# Fitting an antibody to a loop histidine on ComJ

A histidine sits in a loop of competence protein J (ComJ), offering a ring to stack against and nitrogens for hydrogen bonding. The site around it combines acidic loop residues with helical stretches bearing a glutamate, a lysine and a valine. The binder was an antibody Fv, changed one mutation at a time, with each design compared against the best so far, the incumbent. All structures and effects came from computation, and none was measured in the lab.

Target sequence: MNNKNIQTVDLLITHSQILLRSRDYDEKLSQWGKGNVSQGAVIHKDYVIFDPLPEDAFGANVNIKIENTFNLDENAQRCIVVPFFITDKNKLQVASATEKFDININVTNKTYSLYYEICEGDEIYYNFTLVPEKDTVTAKFLLDDPWGGKKDNPLKEGVF

Starting heavy and light chains: VH: EVQLVESGGGLVQPGGSLRLSCAASGFDFIAFFIHWVRQSPGKGLEWVARIKPYDGNTRYADSVKGRFTISADTSKNTAYLQMNSLRAEDTAIYYCSRAAYFQPYVADYWGQGTLVTVSS VL: DIQMTQSPILLSASVGDRVTITCRASQDIQDFLAWYQQRTNGSPRLLIYSASKLQSGVPSRFSGSRSGTDFTLTISSLQPEDIADYYCQQDVEYPLTFGAGTKVEIK

Predicted complex (target, then binder):
């Protein structure tokens, strides 16, 4: 039994990718097309990959949270919302290409809106916030950012 | 068919400069990382540098930092290695290789290589 | 830096023999290991990635396995075209590092 709503990991971010998934690693889901490279994400139902952006981070805190409402981090530089489905809560994992952590937070729903944030405080850190889905969300940017994200621009799901 | 074609190798004196090219075809250039790896009888295979062509992000081996510059021109599907302040120990066959984003440190295709000889 | 120690340096075997090459990582690298083949006057060719996954187009007589930090490339039945140098590479972190190589020859 796990009664916490937040878990923080110190993830070595390698290979220019951060993943949140609720299933085991799957090579077919981990492919990037040129459209995915351009939008900075590969989005599948229960398996999402984000580009952590131009610098390889040496190690970064990654916060995985469940909240009833989303509140933008004051340090957020990029923010993306995607729909996210919990296929197997015992396989909820945050990962880079080279390491993974099992995430043991109080998951009670199957469907969530997932908010991904790249944040710059004293150091770069990342937030993955799961909000119980009341309405279907479409994948989109929530901020204008210096990497080509424009608020309300959609992201395409799947490999393209 | 996937192709990576290195060029620009040759004989150069210590302290000299040389620019290598890696022309890519048969795949989406911006969807791959490009690496330079060199091979010499004394040191075997040695990773030199890597670039993400989409955003220009680079990494270098310590032995070449400050002397070598990797770059890419996405309009020409070509990566480059500018080598300055060359030393005898830089003598090697230089390969370019590509790596898919899902395995960006693993070269799934290598070019034929170009020989760089640094000698008086 | 992660050091990759490869053995043997030279391996002589007959056609049809089962051949094994080993590679040891200086620290835990999980399954992040690749095997390459390089024939005389050729460039490296990827055989195995993720320690045990066969690259497309590579004959099924090649296989890879892991026990802790020890990795093995196996050729189940050596063929004349398998005369080559073989290299392991860790793909965990920069700088990417390779084993010193194993030369395989037919006696």
């Amino acid at each position: 039994m796990n009664n916490k709503n937040i878990q923080t990991v110190d993830l070595l971010i390698t290979h220019s990718q951060i993943l949140l998934r609720s299933r085991d690693y799957d090579e077919k889901l981990s492919q990037w097309g040129k459209g995915n490279v351009s939008q900075g994400a590969v989005i599948h139902k229960d398996y999402v990959i984000f580009d952590p952006l131009p610098e390889d981070a040496f190690g970064a805190n990654v916060n995985i949270k469940i909240e009833n409402t989303f509140n933008l981090d004051e340090n957020a530089q990029r923010c993306i919302v995607v729909p996210f489905f919990i296929t197997d809560k015992n396989k909820l994992q945050v990962a880079s290409a080279t390491e993974k952590f099992d995430i043991n937070i109080n998951v009670t729903n199957k469907t969530y809106s997932l908010y991904y944030e790249i944040c710059e405080g004293d150091e770069i850190y990342y937030n993955f916030t799961l909000v119980p889905e009341k309405d279907t969300v479409t994948a989109k940017f929530l901020l204008d950012d210096p990497w080509g994200g424009k608020k309300d621009n959609p992201l395409k799901e799947g490999v393209f | 068919e996937v192709q990576l074609v290195e060029s620009g190798g040759g004989l150069v004196q210590p302290g000299g400069s040389l620019r290598l090219s890696c022309a890519a075809s048969g795949f989406d250039f911006i969807a791959f990382f490009i690496h330079w790896v060199r091979q010499s009888p004394g040191k075997g295979l040695e990773w030199v540098a890597r670039i993400k062509p989409y955003d220009g992000n680079t990494r270098y081996a310590d032995s070449v930092k400050g002397r070598f510059t990797i770059s890419a021109d996405t309009s020409k599907n070509t990566a480059y290695l500018q080598m300055n302040s060359l030393r005898a120990e830089d003598t090697a066959i230089y390969y370019c290789s590509r790596a898919a984003y899902f395995q960006p440190y693993v070269a799934d295709y290598w070019g034929q290589g170009t020989l760089v000889t640094v000698s008086s | 830096d992660i050091q990759m120690t490869q053995s043997p340096i030279l391996l002589s075997a007959s056609v049809g023999d089962r051949v094994t090459i080993t590679c040891r990582a200086s620290q835990d690298i999980q399954d992040f290991l690749a095997w390459y083949q390089q024939r005389t006057n050729g460039s490296p060719r990827l055989l195995i990635y993720s320690a045990s996954k066969l690259q497309s187009g590579v004959p099924s007589r090649f296989s890879g396995s892991r026990s802790g930090t020890d990795f093995t490339l196996t050729i189940s039945s050596l063929q004349p075209e398998d005369i080559a140098d073989y290299y392991c590479q860790q793909d965990v972190e920069y700088p990417l590092t390779f084993g010193a190589g194993t030369k395989v020859e037919i006696k």

Numbering runs sequentially along each chain. Antibody residues are marked heavy or light, and the rest belong to the target.

## 1. Heavy Y105E

Heavy Y105E was predicted to be severely damaging. The CDR-H3 tyrosine had packed against the target's H15, and with glutamate the complex could no longer be placed reliably. A short, charged side chain was probably a poor substitute for a broad ring.

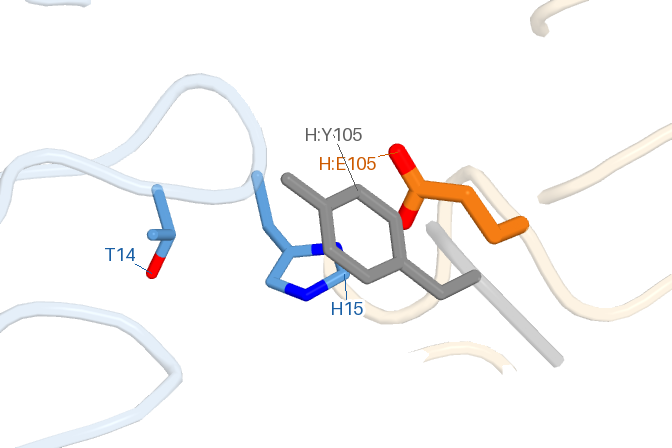
Heavy Y105E near T14 and H15, with the old side chain gray, the new one orange and target residues blue. These views use one predicted model apiece and draw its polar contacts as dashes; the text follows the consensus of the predictions, so the two can differ.

## 2. Heavy Y105K

With heavy Y105K, the design came out far behind in the prediction. Lysine, too, left no trustworthy binding mode. Since both charges fared badly, losing the aromatic contact with H15 seemed a likelier cause than the sign of the charge.

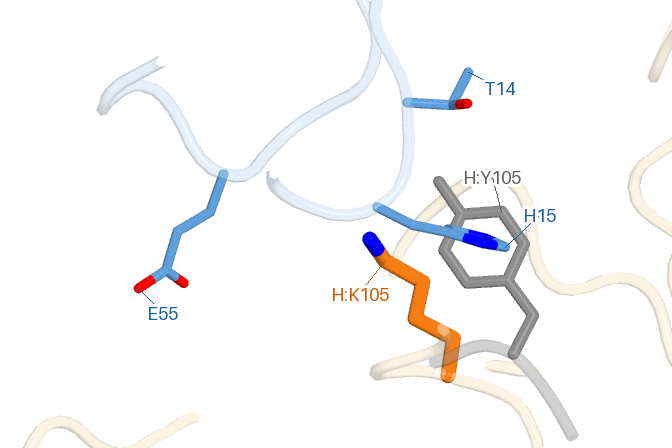
Heavy Y105K with target T14, H15 and E55.

## 3. Light Y49V

Predicted affinity decreased sharply with light Y49V. This framework tyrosine had both packed against and hydrogen-bonded to the target's helical E27. Valine has neither the reach nor the hydroxyl for that job, and the modelled complex became uncertain.

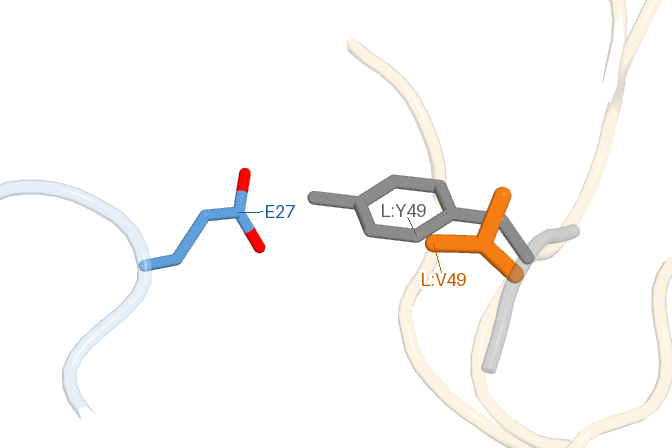
Light Y49V beside target E27, with the variant laid onto the earlier design's pose.

## 4. Heavy Y101K

Heavy Y101K was expected to hurt badly. In CDR-H3, the tyrosine had rested on the target's W32 and V37 while its backbone hydrogen-bonded to Q17. The lysine variant found no convincing placement, plausibly because that hydrophobic patch suited a ring better than a flexible, charged chain.

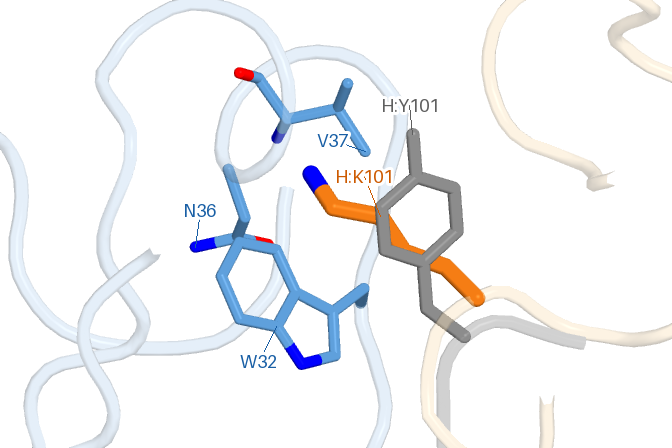
Heavy Y101K with target W32, N36 and V37, the variant superimposed on the earlier design's pose.

## 5. Heavy I30L

Heavy I30L was predicted to be very harmful. The CDR-H1 isoleucine had packed on the target's K34, whereas leucine only grazed K34 and V37. Heavy A31 gained contact with G33, but the salt bridges from heavy K52 to D51 and light K53 to E27 vanished, as did heavy Y54's hydrogen bond to S38. Moving a side-chain branch may have shifted how the whole antibody sat.

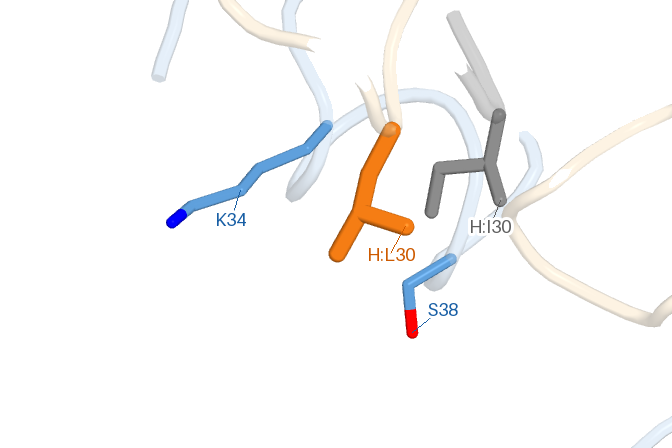
Heavy I30L next to target K34 and S38.

## 6. Heavy K52Q

The prediction put heavy K52Q far behind. The CDR-H2 lysine had formed a salt bridge with the target's D51, and with neutral glutamine no dependable complex emerged. That suggested polarity alone could not replace the charge pair.

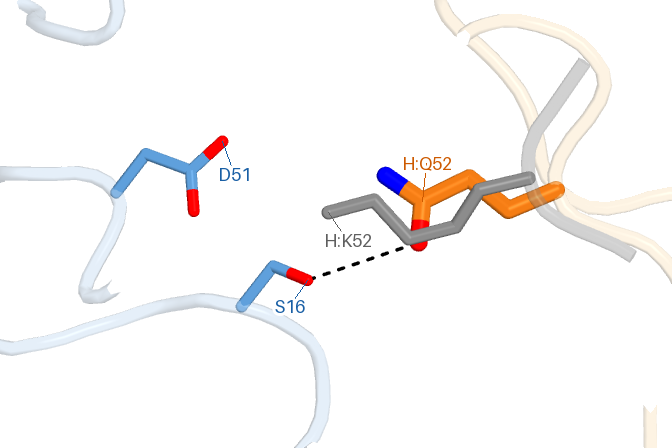
Heavy K52Q with target S16 and D51.

## 7. Heavy Y101R

Heavy Y101R was predicted to be highly damaging. Arginine's flat tip can stack on tryptophan, yet exchanging it for the tyrosine on W32 and V37 left the binding mode unresolved. Together with the lysine result, this pointed to a preference for an uncharged ring here.

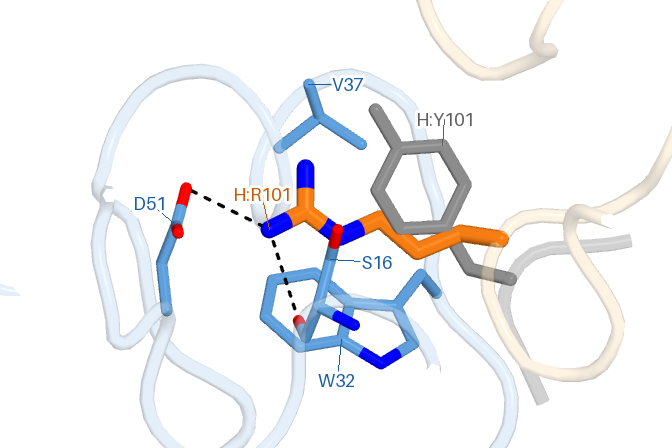
Heavy Y101R among target S16, W32, V37 and D51.

## 8. Heavy N57Q

Predicted affinity increased with heavy N57Q, and this design became the incumbent. The CDR-H2 asparagine had simply packed against the target's E55. Glutamine kept that contact and hydrogen-bonded to the backbone at L53, P54 and D56, while light Y94 gained a hydrogen bond to D56. The extra methylene probably brought the amide within reach of the loop's main chain.

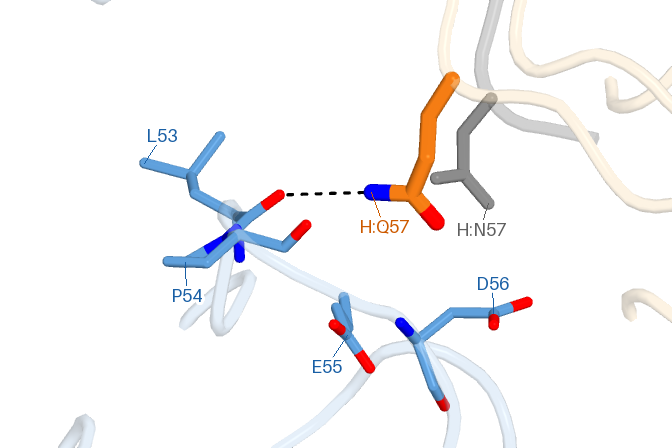
Heavy N57Q along target L53, P54, E55 and D56.

## 9. Heavy Y54F

Heavy Y54F came out ahead in the prediction and joined heavy N57Q in the incumbent. Phenylalanine preserved this CDR-H2 position's packing on the target's V37 and S38 but gave up the hydrogen bond to the S38 backbone. D56 also lost its salt bridge with heavy R59 and its hydrogen bond with light Y94. These losses did not explain the gain, though a ring without a hydroxyl may have been easier to bury.

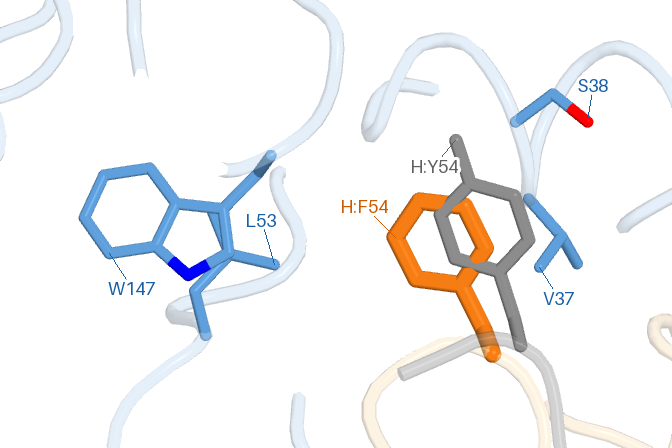
Heavy Y54F with target V37, S38, L53 and W147.

## 10. Heavy R59Y

Heavy R59Y was predicted to be harmless but no improvement, so it was not kept. By now this CDR-H2 arginine only brushed the target's D56 and A57, and tyrosine packed on D56 instead. With the salt bridge already gone, there was apparently little to lose.

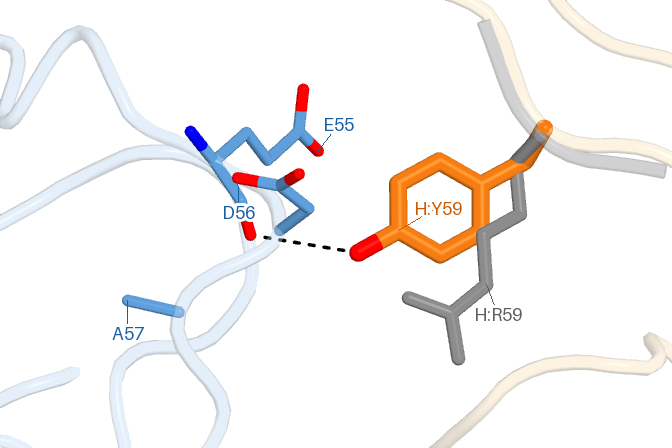
Heavy R59Y near target E55, D56 and A57.

## 11. Heavy I30T

With heavy I30T, predicted affinity decreased steeply. The incumbent's isoleucine lay only lightly against the target's K34 and V37, and threonine retained just a faint contact with V37. So small a change hardly accounted for the penalty. Still, leucine had kept the hydrophobicity and threonine the branching near the backbone, so the position may have needed both.

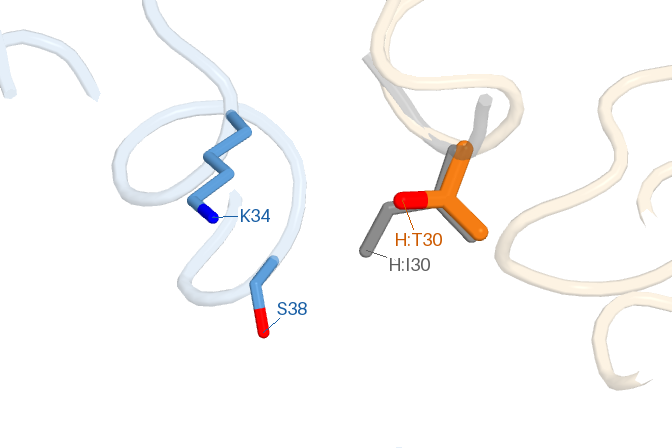
Heavy I30T beside target K34 and S38.

## 12. Light Y49L

Light Y49L was expected to hurt considerably. Leucine lost the tyrosine's packing and hydrogen bond with E27 and made no lasting target contact. Heavy R59 regained its salt bridge to D56, but heavy A31 slipped off K34 and light F32 off A97. As with valine, an aliphatic side chain seemed unable to hold the glutamate, though neither mutation separated the ring's role from the hydroxyl's.

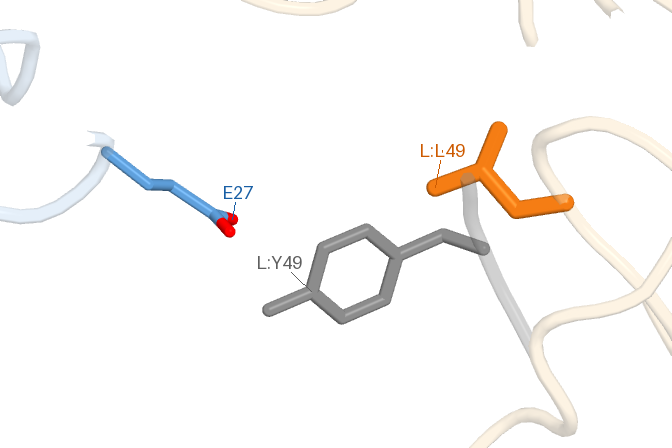
Light Y49L facing target E27.

## 13. Heavy F33Y

Heavy F33Y came out far behind in the prediction. The CDR-H1 phenylalanine had only skimmed the target's S16. Tyrosine hydrogen-bonded to it, and heavy F102 gained packing on S30. The contacts therefore left the drop unexplained, although the hydroxyl might have crowded the interface or been costly to strip of water.

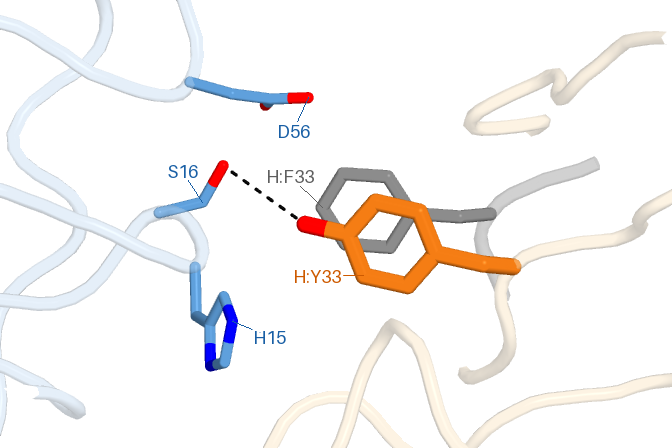
Heavy F33Y with target H15, S16 and D56.

## 14. Heavy Q103K

Heavy Q103K was predicted to be advantageous and was carried into the incumbent. The CDR-H3 glutamine had made glancing contact with the target's H15, while lysine had no persistent partner. However, the backbone of light V92 gained a hydrogen bond to H15. The benefit was presumably indirect, perhaps from letting the histidine settle against the light chain or from adding positive charge near an acidic site.

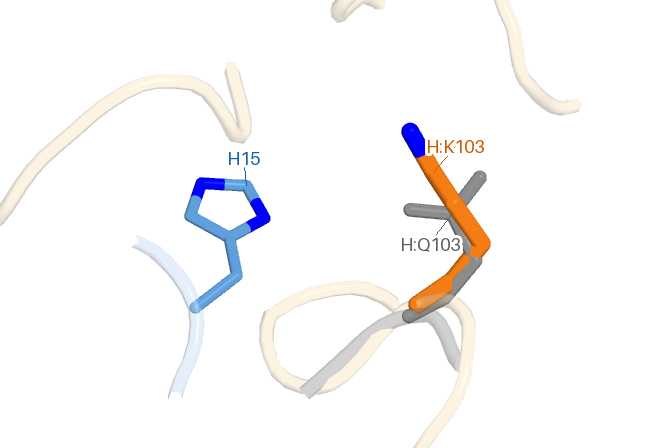
Heavy Q103K close to target H15.

## 15. Heavy A100E

Heavy A100E was predicted to be harmful and was dropped. The CDR-H3 alanine had no stable target contact, and glutamate barely reached the target's Q31. Meanwhile, heavy Q57 lost a hydrogen bond it had been making to the E55 backbone, light Y49 its packing on E27, and light V92 its bond to H15. Extra bulk or negative charge may have unsettled the interface.

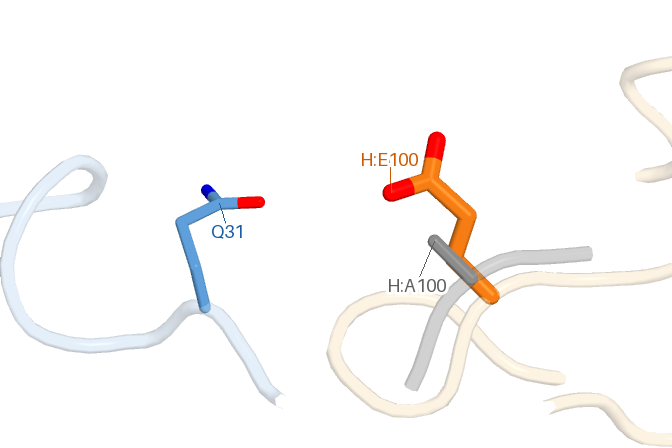
Heavy A100E near target Q31.

## The best design

Design 14 was the best overall, combining heavy Y54F, N57Q and Q103K. It came out far ahead of the start in the prediction, with a confidently modelled interface.

Final heavy and light chains: VH: EVQLVESGGGLVQPGGSLRLSCAASGFDFIAFFIHWVRQSPGKGLEWVARIKPFDGQTRYADSVKGRFTISADTSKNTAYLQMNSLRAEDTAIYYCSRAAYFKPYVADYWGQGTLVTVSS VL: DIQMTQSPILLSASVGDRVTITCRASQDIQDFLAWYQQRTNGSPRLLIYSASKLQSGVPSRFSGSRSGTDFTLTISSLQPEDIADYYCQQDVEYPLTFGAGTKVEIK

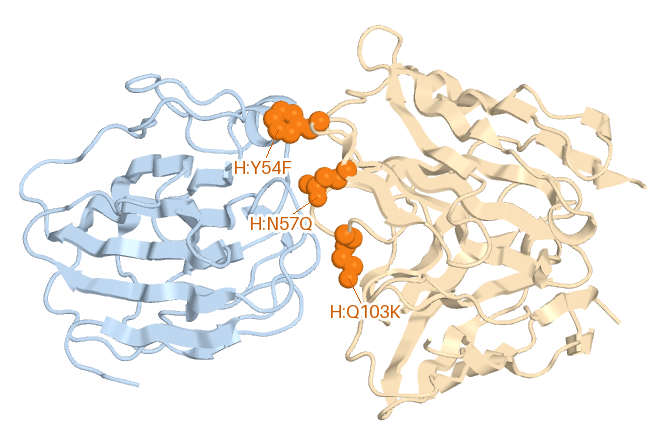
The whole final complex, with the target pale blue, the binder pale orange and side chains that differ from the start as orange spheres.

## What ComJ wanted from a binder

The predictions favored enclosing the target's H15. Heavy P104, heavy Y105 and light F32 packed around it, and the backbones of light D91 and V92 hydrogen-bonded to it. Lysine was preferred to glutamine at heavy 103, despite making no steady contact itself.

They also favored aromatic rings along the helical surface and its edges: tyrosine at heavy 101 for W32 and V37, phenylalanine at heavy 54 for V37 and S38, and tyrosine at light 49 for E27. The target's K34 was best met with isoleucine at heavy 30. The acidic loop called for a positive charge at heavy 52 to pair with D51 and a glutamine at heavy 57 to reach its backbone, while heavy 59 accepted arginine or tyrosine.

Other final contacts went untested, including the salt bridges from heavy D28 to K34 and light K53 to E27, heavy F102's packing on E27 and Q31, and light Q30's hydrogen bond to the T98 backbone.

The predictions argued against charged replacements at heavy 101 and 105, aliphatic ones at light 49, leucine or threonine at heavy 30, and glutamate at heavy 100. They also disfavored tyrosine's hydroxyl at heavy 33 and 54, even though it made a hydrogen bond in each place.